# Designing a minibinder against DinB

The target is the damage-inducible protein DinB from the Terrabacteria group.

Target sequence: MTTHPLTESFGHHVWATCRLIDACLELTPGQLETTVPGTYGSILDTLRHLVGSDTYYLSSLTAGAVPRIDEGTMDLAALRAAMVQDERRWADVRDRYPDPEAMVVRRRTNGSEVHAPAGTWLAQAIHHGTDHRSQVCTALTSLGIEPPGIDVWDYAWSTGRHFEVPAPA

Starting binder: GYFLLFNKGTTPREIKRAFERIYEEGSVSLEEFRALVKAAVKEINADDDSFFDEERYRLKRQLWNLLGFYQLRVEEEQQ

The two are predicted to dock like this:
């Protein structure tokens, strides 16, 4: 198995988003509409934006082979399923671009083009995900709900790659 | 209404001001204002190319921020 430098980051990205969605399954419809100034939108709309944006990045990185989704109509269960599906797609994209400087070009319908290195598209997916997960955690806190532990240390611990060796007796 | 403003080259600042006026002048409830914000965001998102349009992205953030501030105002008034 070939391990890409970003394997841990994308493993965390999918895991953290799914774990956060699972915590949000307990929310009432009214709580899902909670909106905190400085964040993207409601809890639900922020999660929709996060998951939908991933398929925009994946579509760009795959020249359209990964289709866009209509995230604006999706419930939490559908969003979770999309994230799980994307895990393999992220792995395939990492294999497709061993050179992070390889230029990825997305052609717009108006004929203009967006050019960025593959590494930039991948970095955007990671940082974008972290930003919006933090915004959802902020909204959960505003409701008096403790957010789930979703940082990289939590992920590494959950997979056995983070552990302590006790001090000698 | 606001769809025509997007299509006629109205600036994001002008659109934001129009949304402020709608709510501040008492024409709509908070829930109706939320629906207007969601509709505007949906319209922006329907354009596949808007993802990299800095002005449209900034407008989405500004409209969501307006909704958040008005929601806090209503919650304070209900205490």
């Amino acid at each position: 198995m070939t391990t890409h430098p970003l394997t841990e980051s994308f493993g965390h990205h999918v895991w953290a988003t799914c774990r956060l969605i699972d915590a949000c399954l307990e929310l009432t419809p009214g709580q899902l509409e909670t909106t905190v100034p400085g964040t993207y939108g409601s809890i639900l709309d922020t999660l929709r934006h996060l998951v939908g944006s991933d398929t925009y990045y994946l579509s760009s990185l795959t020249a359209g082979a990964v289709p866009r989704i209509d995230e604006g109509t999706m419930d939490l269960a559908a969003l979770r399923a999309a994230m799980v599906q994307d895990e393999r797609r992220w792995a395939d994209v990492r294999d497709r671009y061993p050179d992070p400087e390889a230029m990825v070009v997305r052609r717009r319908t108006n004929g203009s083009e967006v050019h960025a290195p593959a590494g930039t598209w991948l970095a955007q997916a990671i940082h974008h995900g972290t930003d919006h997960r933090s915004q959802v955690c902020t909204a959960l806190t505003s409701l008096g709900i403790e957010p789930p532990g979703i940082d990289v240390w939590d992920y590494a611990w959950s997979t056995g790659r983070h552990f302590e060796v006790p001090a000698p007796a | 209404g606001y769809f025509l403003l997007f299509n006629k080259g109205t600036t994001p600042r002008e659109i934001k001001r129009a949304f402020e006026r709608i709510y501040e002048e008492g024409s709509v409830s908070l829930e109706e204002f939320r629906a207007l914000v969601k509709a505007a965001v949906k319209e922006i998102n329907a354009d596949d190319d808007s993802f990299f349009d800095e002005e449209r992205y900034r407008l989405k953030r500004q409209l969501w921020n307006l909704l958040g501030f008005y929601q806090l105002r209503v919650e304070e008034e209900q205490q």

All structures and effects on binding described here come from computer prediction, and none has been measured.

## Binder helices 3 and 4

Q: The starting binder has no reliable placement on the target, so its Phe52 and Phe69 have no known partners. What do F52L and F69E do?

A: The predicted effect is positive, and this becomes the working design. Leu52, in helix 3, nestles against the target's Tyr56, Val114 and Trp121, and its backbone hydrogen-bonds to Arg108. Glu69, in helix 4, rests on the target's Pro37. Leucine plausibly suits that hydrophobic patch, though either substitution could be responsible.

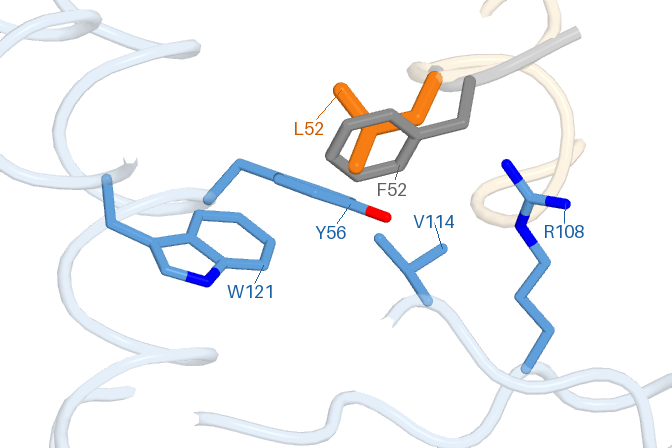
F52L beside the target's Tyr56, Arg108, Val114 and Trp121, with the old side chain gray, the new one orange and target residues blue. Only one of the repeated predictions is pictured each time, with dashes for its possible hydrogen bonds; the discussion ignores those that don't recur across predictions.

Q: Binder Phe51 lies against the target's Ser53, Tyr56 and Tyr57, while Lys42 in helix 2 has no lasting contact. How do K42R and F51Y fare?

A: The design ranks higher, and both substitutions are kept. Tyr51 stays against the target's Ser53 and Tyr56 and adds hydrogen bonds to Arg68 and Glu71. Arg42 finds no partner, so the likelier cause is the new hydroxyl, which lets an aromatic ring engage charged neighbors.

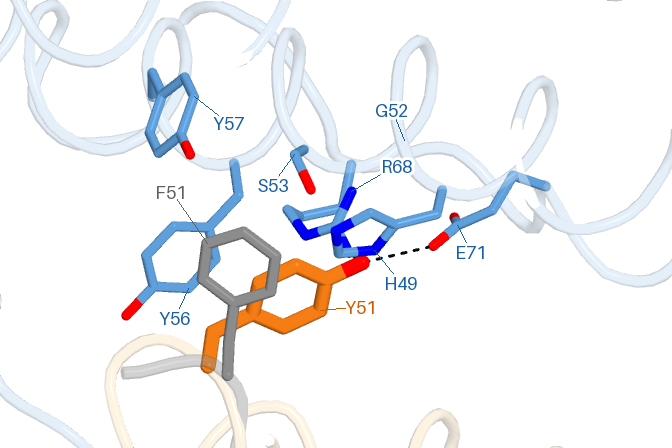
F51Y among the target's Ser53, Tyr56, Tyr57, Arg68 and Glu71.

Q: In helix 4, Asn65 hydrogen-bonds to the backbone of the target's Gly38, and Glu69 rests on Pro37. What follows from N65D and E69Y?

A: The modelled interaction gets stronger, and both join the working design. Asp65 and Tyr69 keep the same partners. An aromatic ring may cover proline better than a carboxylate does, but the contacts alone do not explain the gain.

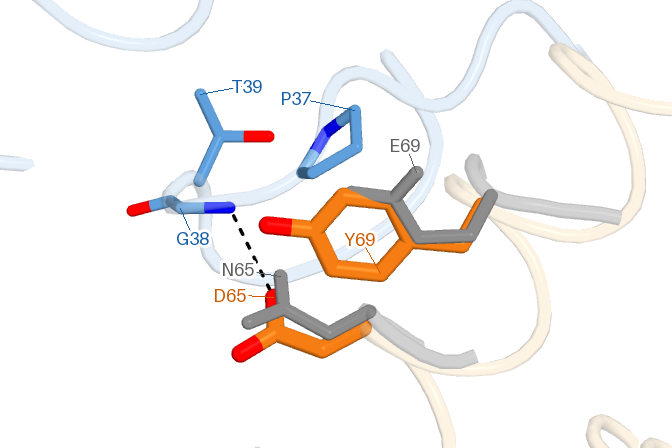
N65D and E69Y at the target's Pro37, Gly38 and Thr39.

## The surface around the target's Tyr56 and Arg108

Q: Binder Val41, in helix 2, grazes the target's Tyr40, and Leu52 occupies the patch of Tyr56, Val114 and Trp121. What about V41I with L52W?

A: The predicted effect is strongly negative, so the working design stands. Trp52 still reaches the patch and hydrogen-bonds to the target's Tyr56, but binder Tyr51 loses its bonds to Arg68 and Glu71. The bulky indole may displace its neighbor. Ile41 still only grazes the target, yet cannot be ruled out.

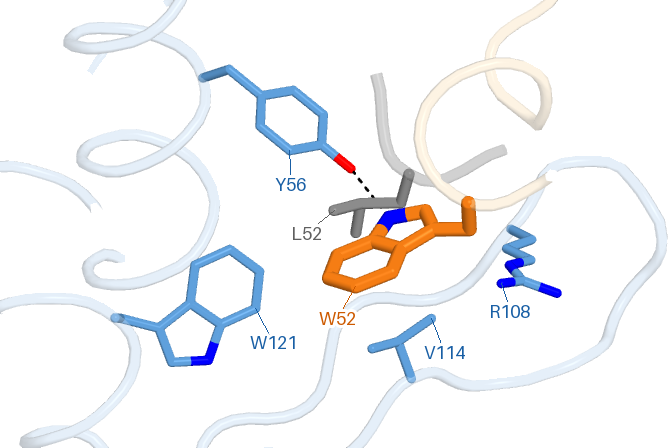
L52W against the target's Tyr56, Arg108, Val114 and Trp121.

Q: Besides filling that patch, Leu52 bonds through its backbone to the target's Arg108. In helix 4, Glu54 has no steady partner and Tyr69 covers the target's Pro37. How do L52I, E54P and Y69F compare?

A: They rank lower and are dropped. Ile52 keeps the hydrophobic contacts but loses the backbone bond, and Phe69 only brushes Pro37. These losses, or the proline's effect on the helix, may outweigh gains elsewhere, such as a salt bridge from binder Asp49 to the target's Arg108.

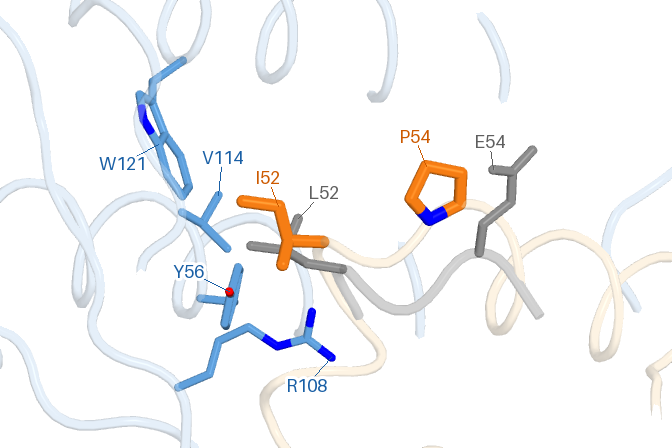
L52I and E54P, with the target's Tyr56, Arg108, Val114 and Trp121.

Q: Binder Asp53, in the loop between helices 3 and 4, lightly touches the target's Arg108, as Val41 does Tyr40. What happens with V41I and D53Q?

A: The pair is computed to be highly unfavorable and is set aside. The binder can no longer be placed reliably, which such light contacts do not explain. Asp53 might help shape the loop, although V41I has now appeared in both this steep drop and the earlier one.

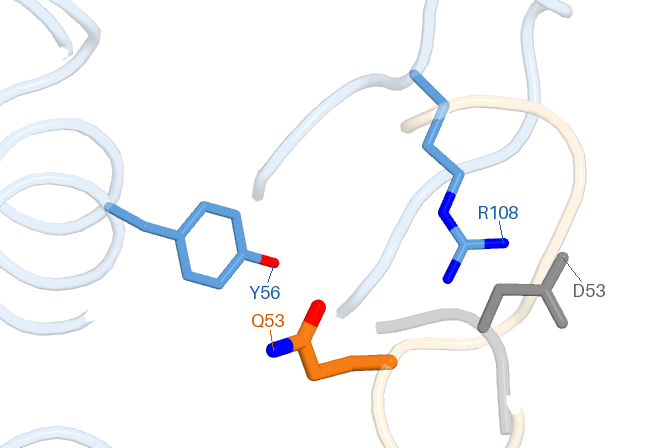
D53Q near the target's Tyr56 and Arg108.

Q: Arg34, in binder helix 2, forms a salt bridge with the target's Glu33, and Tyr51 hydrogen-bonds to the target's Arg68 and Glu71. What comes of R34Y and Y51P?

A: The modelled interaction gets much weaker, with no dependable binding position left, and neither is kept. Tyrosine lacks the charge for the salt bridge, while proline removes both ring and hydroxyl and may distort helix 3. Either could account for the loss.

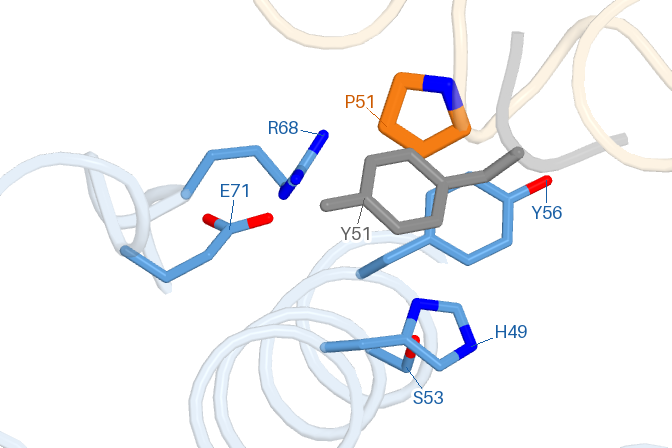
Y51P beside the target's Ser53, Tyr56, Arg68 and Glu71.

Q: Binder Asn7, in a loop, and Glu76, in helix 4, have no steady partners, while Leu52 meets the target's patch and Arg108. What do N7S, L52I and E76A give?

A: The predicted effect is negative, and the working design stays. Ser7 and Ala76 remain out of contact, and Ile52 again lacks the backbone bond to Arg108. The repetition suggests that isoleucine, which branches close to the backbone, sits less well here than leucine.

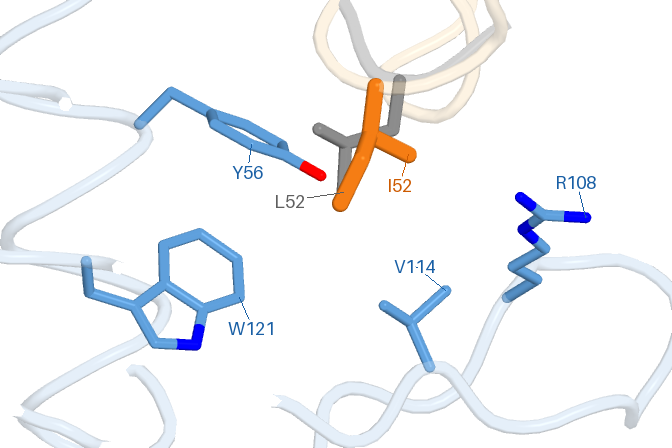
L52I with the target's Tyr56, Arg108, Val114 and Trp121.

## The edges of the interface

Q: Asn45, in binder helix 2, skims the target's Tyr40, and Asp47, in the following loop, skims the target's Thr109. What is the effect of N45E and D47I?

A: The design ranks far lower, has no trustworthy placement and is discarded. The old contacts are too light to explain this. Asparagine and aspartate often stabilize helix ends and turns, so the cost may lie in the binder's own shape.

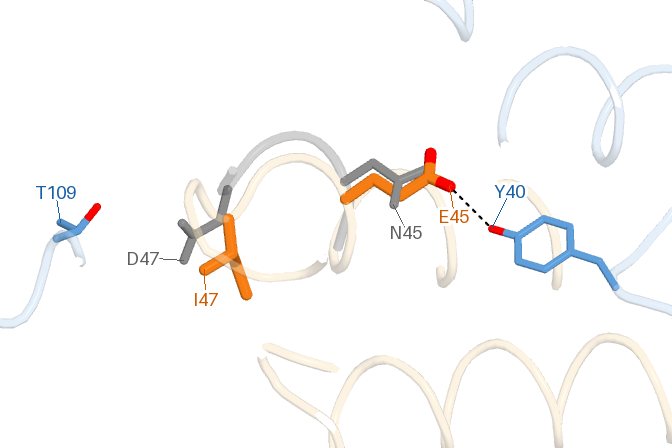
N45E and D47I near the target's Tyr40 and Thr109.

Q: Binder Ser50 in helix 3 and Arg56 in helix 4 make no lasting contact, and Gly68 in helix 4 just reaches the target's Thr35 and Pro37. How do S50Q, R56A and G68A fare?

A: They are computed to be favorable, and all enter the working design. Gln50 and Ala56 stay out of contact, while Ala68 settles against the target's Thr35, Val36 and Pro37. Its methyl group probably fills a small gap and steadies the helix, though it is not tested alone.

Other contacts shift too. Binder Asp49 takes over from Asp48 in pairing with the target's Arg106, and hydrogen-bonds to Tyr56. Binder Asp48 ends up near the target's like-charged Glu71, and Tyr51 gives up its bond to the target's Arg68.

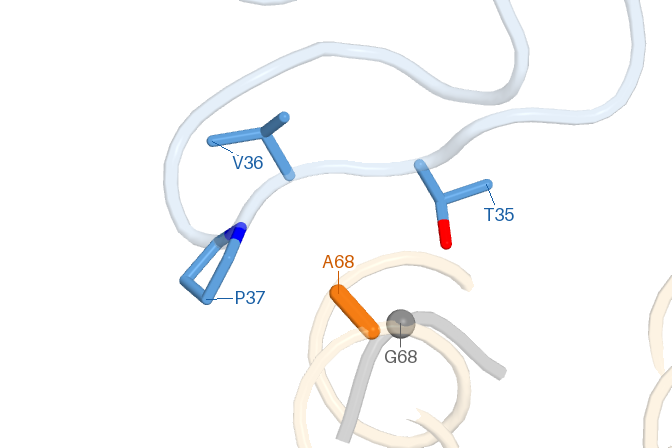
G68A at the target's Thr35, Val36 and Pro37.

## The target's Tyr40 loop and Arg106 strand

Q: Binder Asp49, in helix 3, pairs with the target's Arg106 and hydrogen-bonds to Tyr56 and Thr109. Binder Tyr57, in helix 4, lies against the target's Tyr40, His49 and His132. What do D49K and Y57Q do?

A: The predicted effect is strongly negative, and both are dropped. No reliable complex emerges. Lysine would bring positive charge toward the target's Arg106 and Arg108, and glutamine would take a ring out of an aromatic cluster, so both are plausible causes.

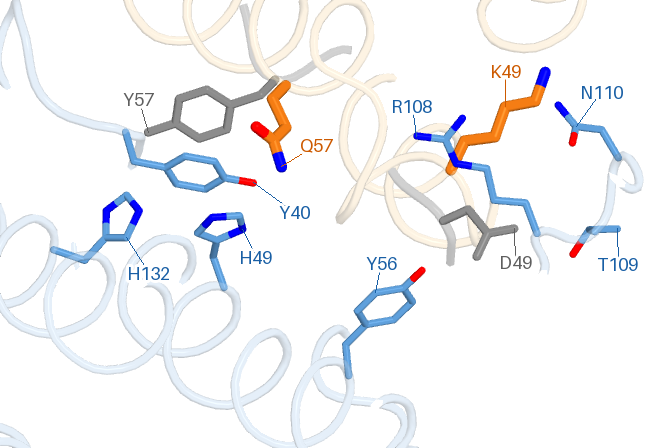
D49K and Y57Q laid onto the earlier design's pose, with the target's Tyr40, His49, Tyr56, Arg108, Thr109 and His132.

Q: Leu52 now touches the target's Arg106 as well as the hydrophobic patch, and Lys60 in helix 4 leans on and hydrogen-bonds to the target's Tyr40. What about L52F with K60I?

A: The modelled interaction gets weaker, so the working design is unchanged. Phe52 leaves the target's Val114 and Trp121 for His49, Ser53, Tyr56 and Tyr57, and binder Asp48 loses its salt bridge to the target's Arg68. Ile60 still touches Tyr40, but its side chain cannot hydrogen-bond. The rearrangement and the missing bond may both contribute.

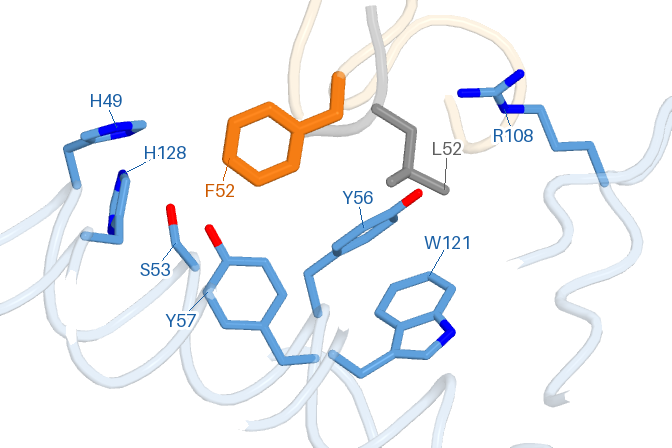
L52F among the target's His49, Ser53, Tyr56, Tyr57, Arg108 and Trp121.

Q: Arg61, in binder helix 4, bonds to the backbone of the target's Gly38 and lies along Thr39 and Tyr40, while Tyr69 covers Pro37. How do R61K and Y69E compare?

A: The design ranks lower and is not carried forward. Lys61 only brushes the target's Tyr40, and Glu69 has no steady contact. Charge alone seems insufficient at position 61, where arginine offers a longer reach and a flat end, but the loss of the tyrosine ring may matter too.

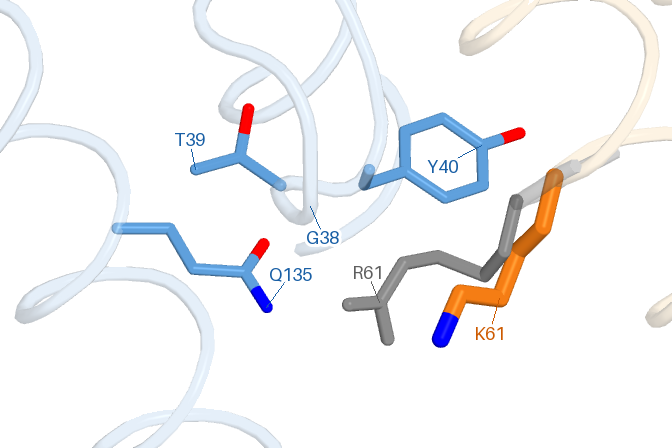
R61K by the target's Gly38, Thr39 and Tyr40.

Q: Binder Val41 grazes the target's Tyr40, Asp49 engages Tyr56, Arg106 and Thr109, and Ala68 fits against Thr35, Val36 and Pro37. What follows from V41M, D49V and A68N?

A: The combination is computed to be very unfavorable, leaves the binder's position uncertain and is dropped. Valine cannot reproduce aspartate's polar bonds, and asparagine may crowd the space alanine fills. Their shares, and that of Met41, cannot be separated.

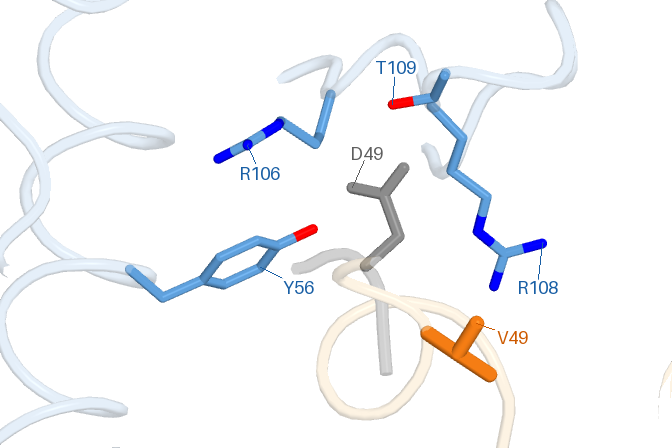
D49V laid onto the earlier design's pose, near the target's Tyr56, Arg106, Arg108 and Thr109.

Q: Trp64, in binder helix 4, spans the target's Thr35, Tyr40, Gly41 and Asp45 and bonds to the backbone of Tyr40. Leu52 sits in its usual patch. What do L52F and W64Y give?

A: The design ranks much lower, and neither is kept. Tyr64 gains a hydrogen bond to the target's Asp45 but loses Thr35 and the backbone bond. Phe52 stays in the patch this time, though without its bond to Arg108, and binder Asp49 loses the target's Arg106. The drop exceeds the earlier one with L52F, hinting that the larger indole matters at position 64.

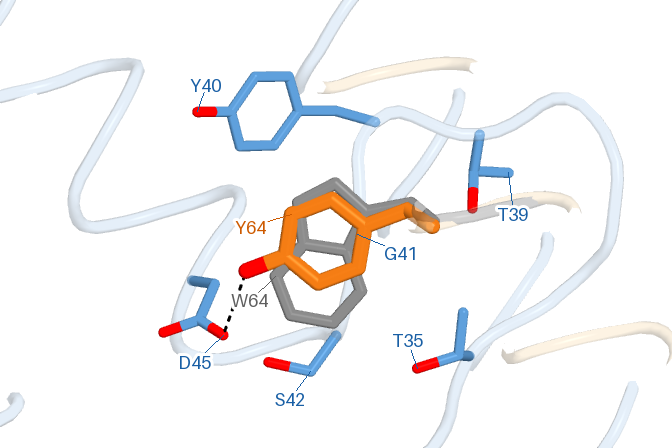
W64Y against the target's Thr35, Tyr40, Gly41 and Asp45.

Q: Binder Asp49 holds its salt bridge to the target's Arg106, and Lys60 its hydrogen bond to the target's Tyr40. What happens with D49Q and K60F?

A: The modelled interaction gets far weaker, no credible placement remains, and the working design stands. Glutamine is polar but uncharged, and phenylalanine cannot replace lysine's bond. Every replacement of Asp49 coincides with a lost pose, suggesting that its charge matters, although each comes with other substitutions.

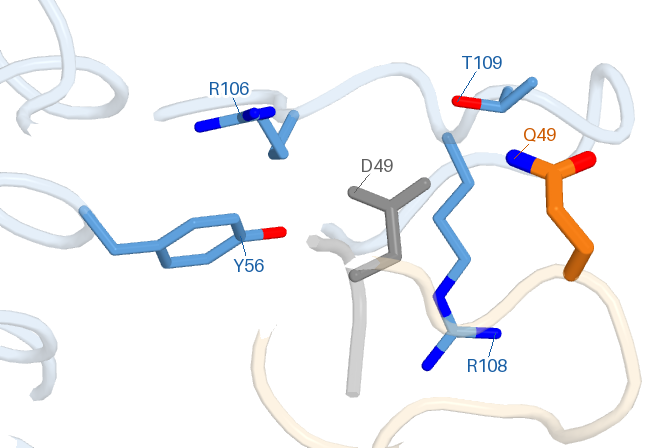
D49Q laid onto the earlier design's pose, with the target's Tyr56, Arg106, Arg108 and Thr109.

## The whole interface

The best design overall carries K42R, S50Q, F51Y, F52L, R56A, N65D, G68A and F69Y relative to the start. It ranks far higher than the starting binder, and its interface is predicted with confidence.

Final binder: GYFLLFNKGTTPREIKRAFERIYEEGSVSLEEFRALVKAAVREINADDDQYLDEEAYRLKRQLWDLLAYYQLRVEEEQQ

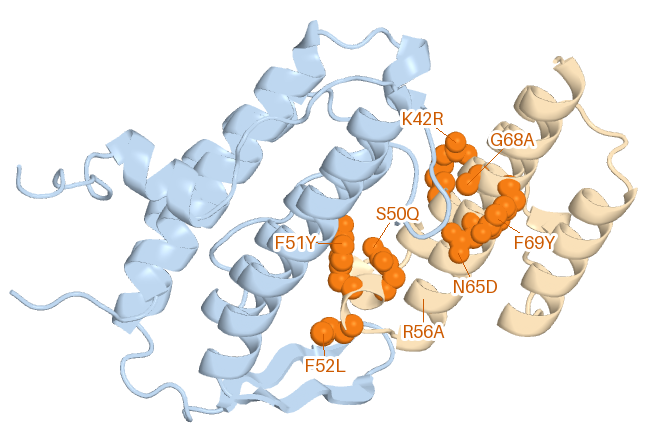
The final complex, with the target pale blue, the binder pale orange and side chains that differ from the start as orange spheres.

Q: What does this target want from a binder?

A: The predictions favor two main contact areas, though no substitution is tested alone. In binder helix 3, they favor leucine at 52 for the target's Tyr56, Val114 and Trp121, aspartate at 49 facing Arg106, and tyrosine at 51 bonding to Glu71.

Binder helix 4 follows the target's loop from Thr35 to Gly41. Here the predictions favor aromatic Tyr57 and Trp64 around the target's Tyr40, long hydrogen-bond donors in Lys60 and Arg61, Asp65 at the backbone of Gly38, and a small Ala68 and aromatic Tyr69 against Pro37. The final model also has salt bridges from binder Lys38 to the target's Glu33 and Asp45, and from binder Asp48 to the target's Arg68.

The predictions argue against bulkier or beta-branched residues at binder position 52, losing the negative charge at 49, and proline at 51 or 54. They also suggest caution at Val41, Asn45, Asp47 and Asp53, where contact is slight but designs with substitutions rank far lower.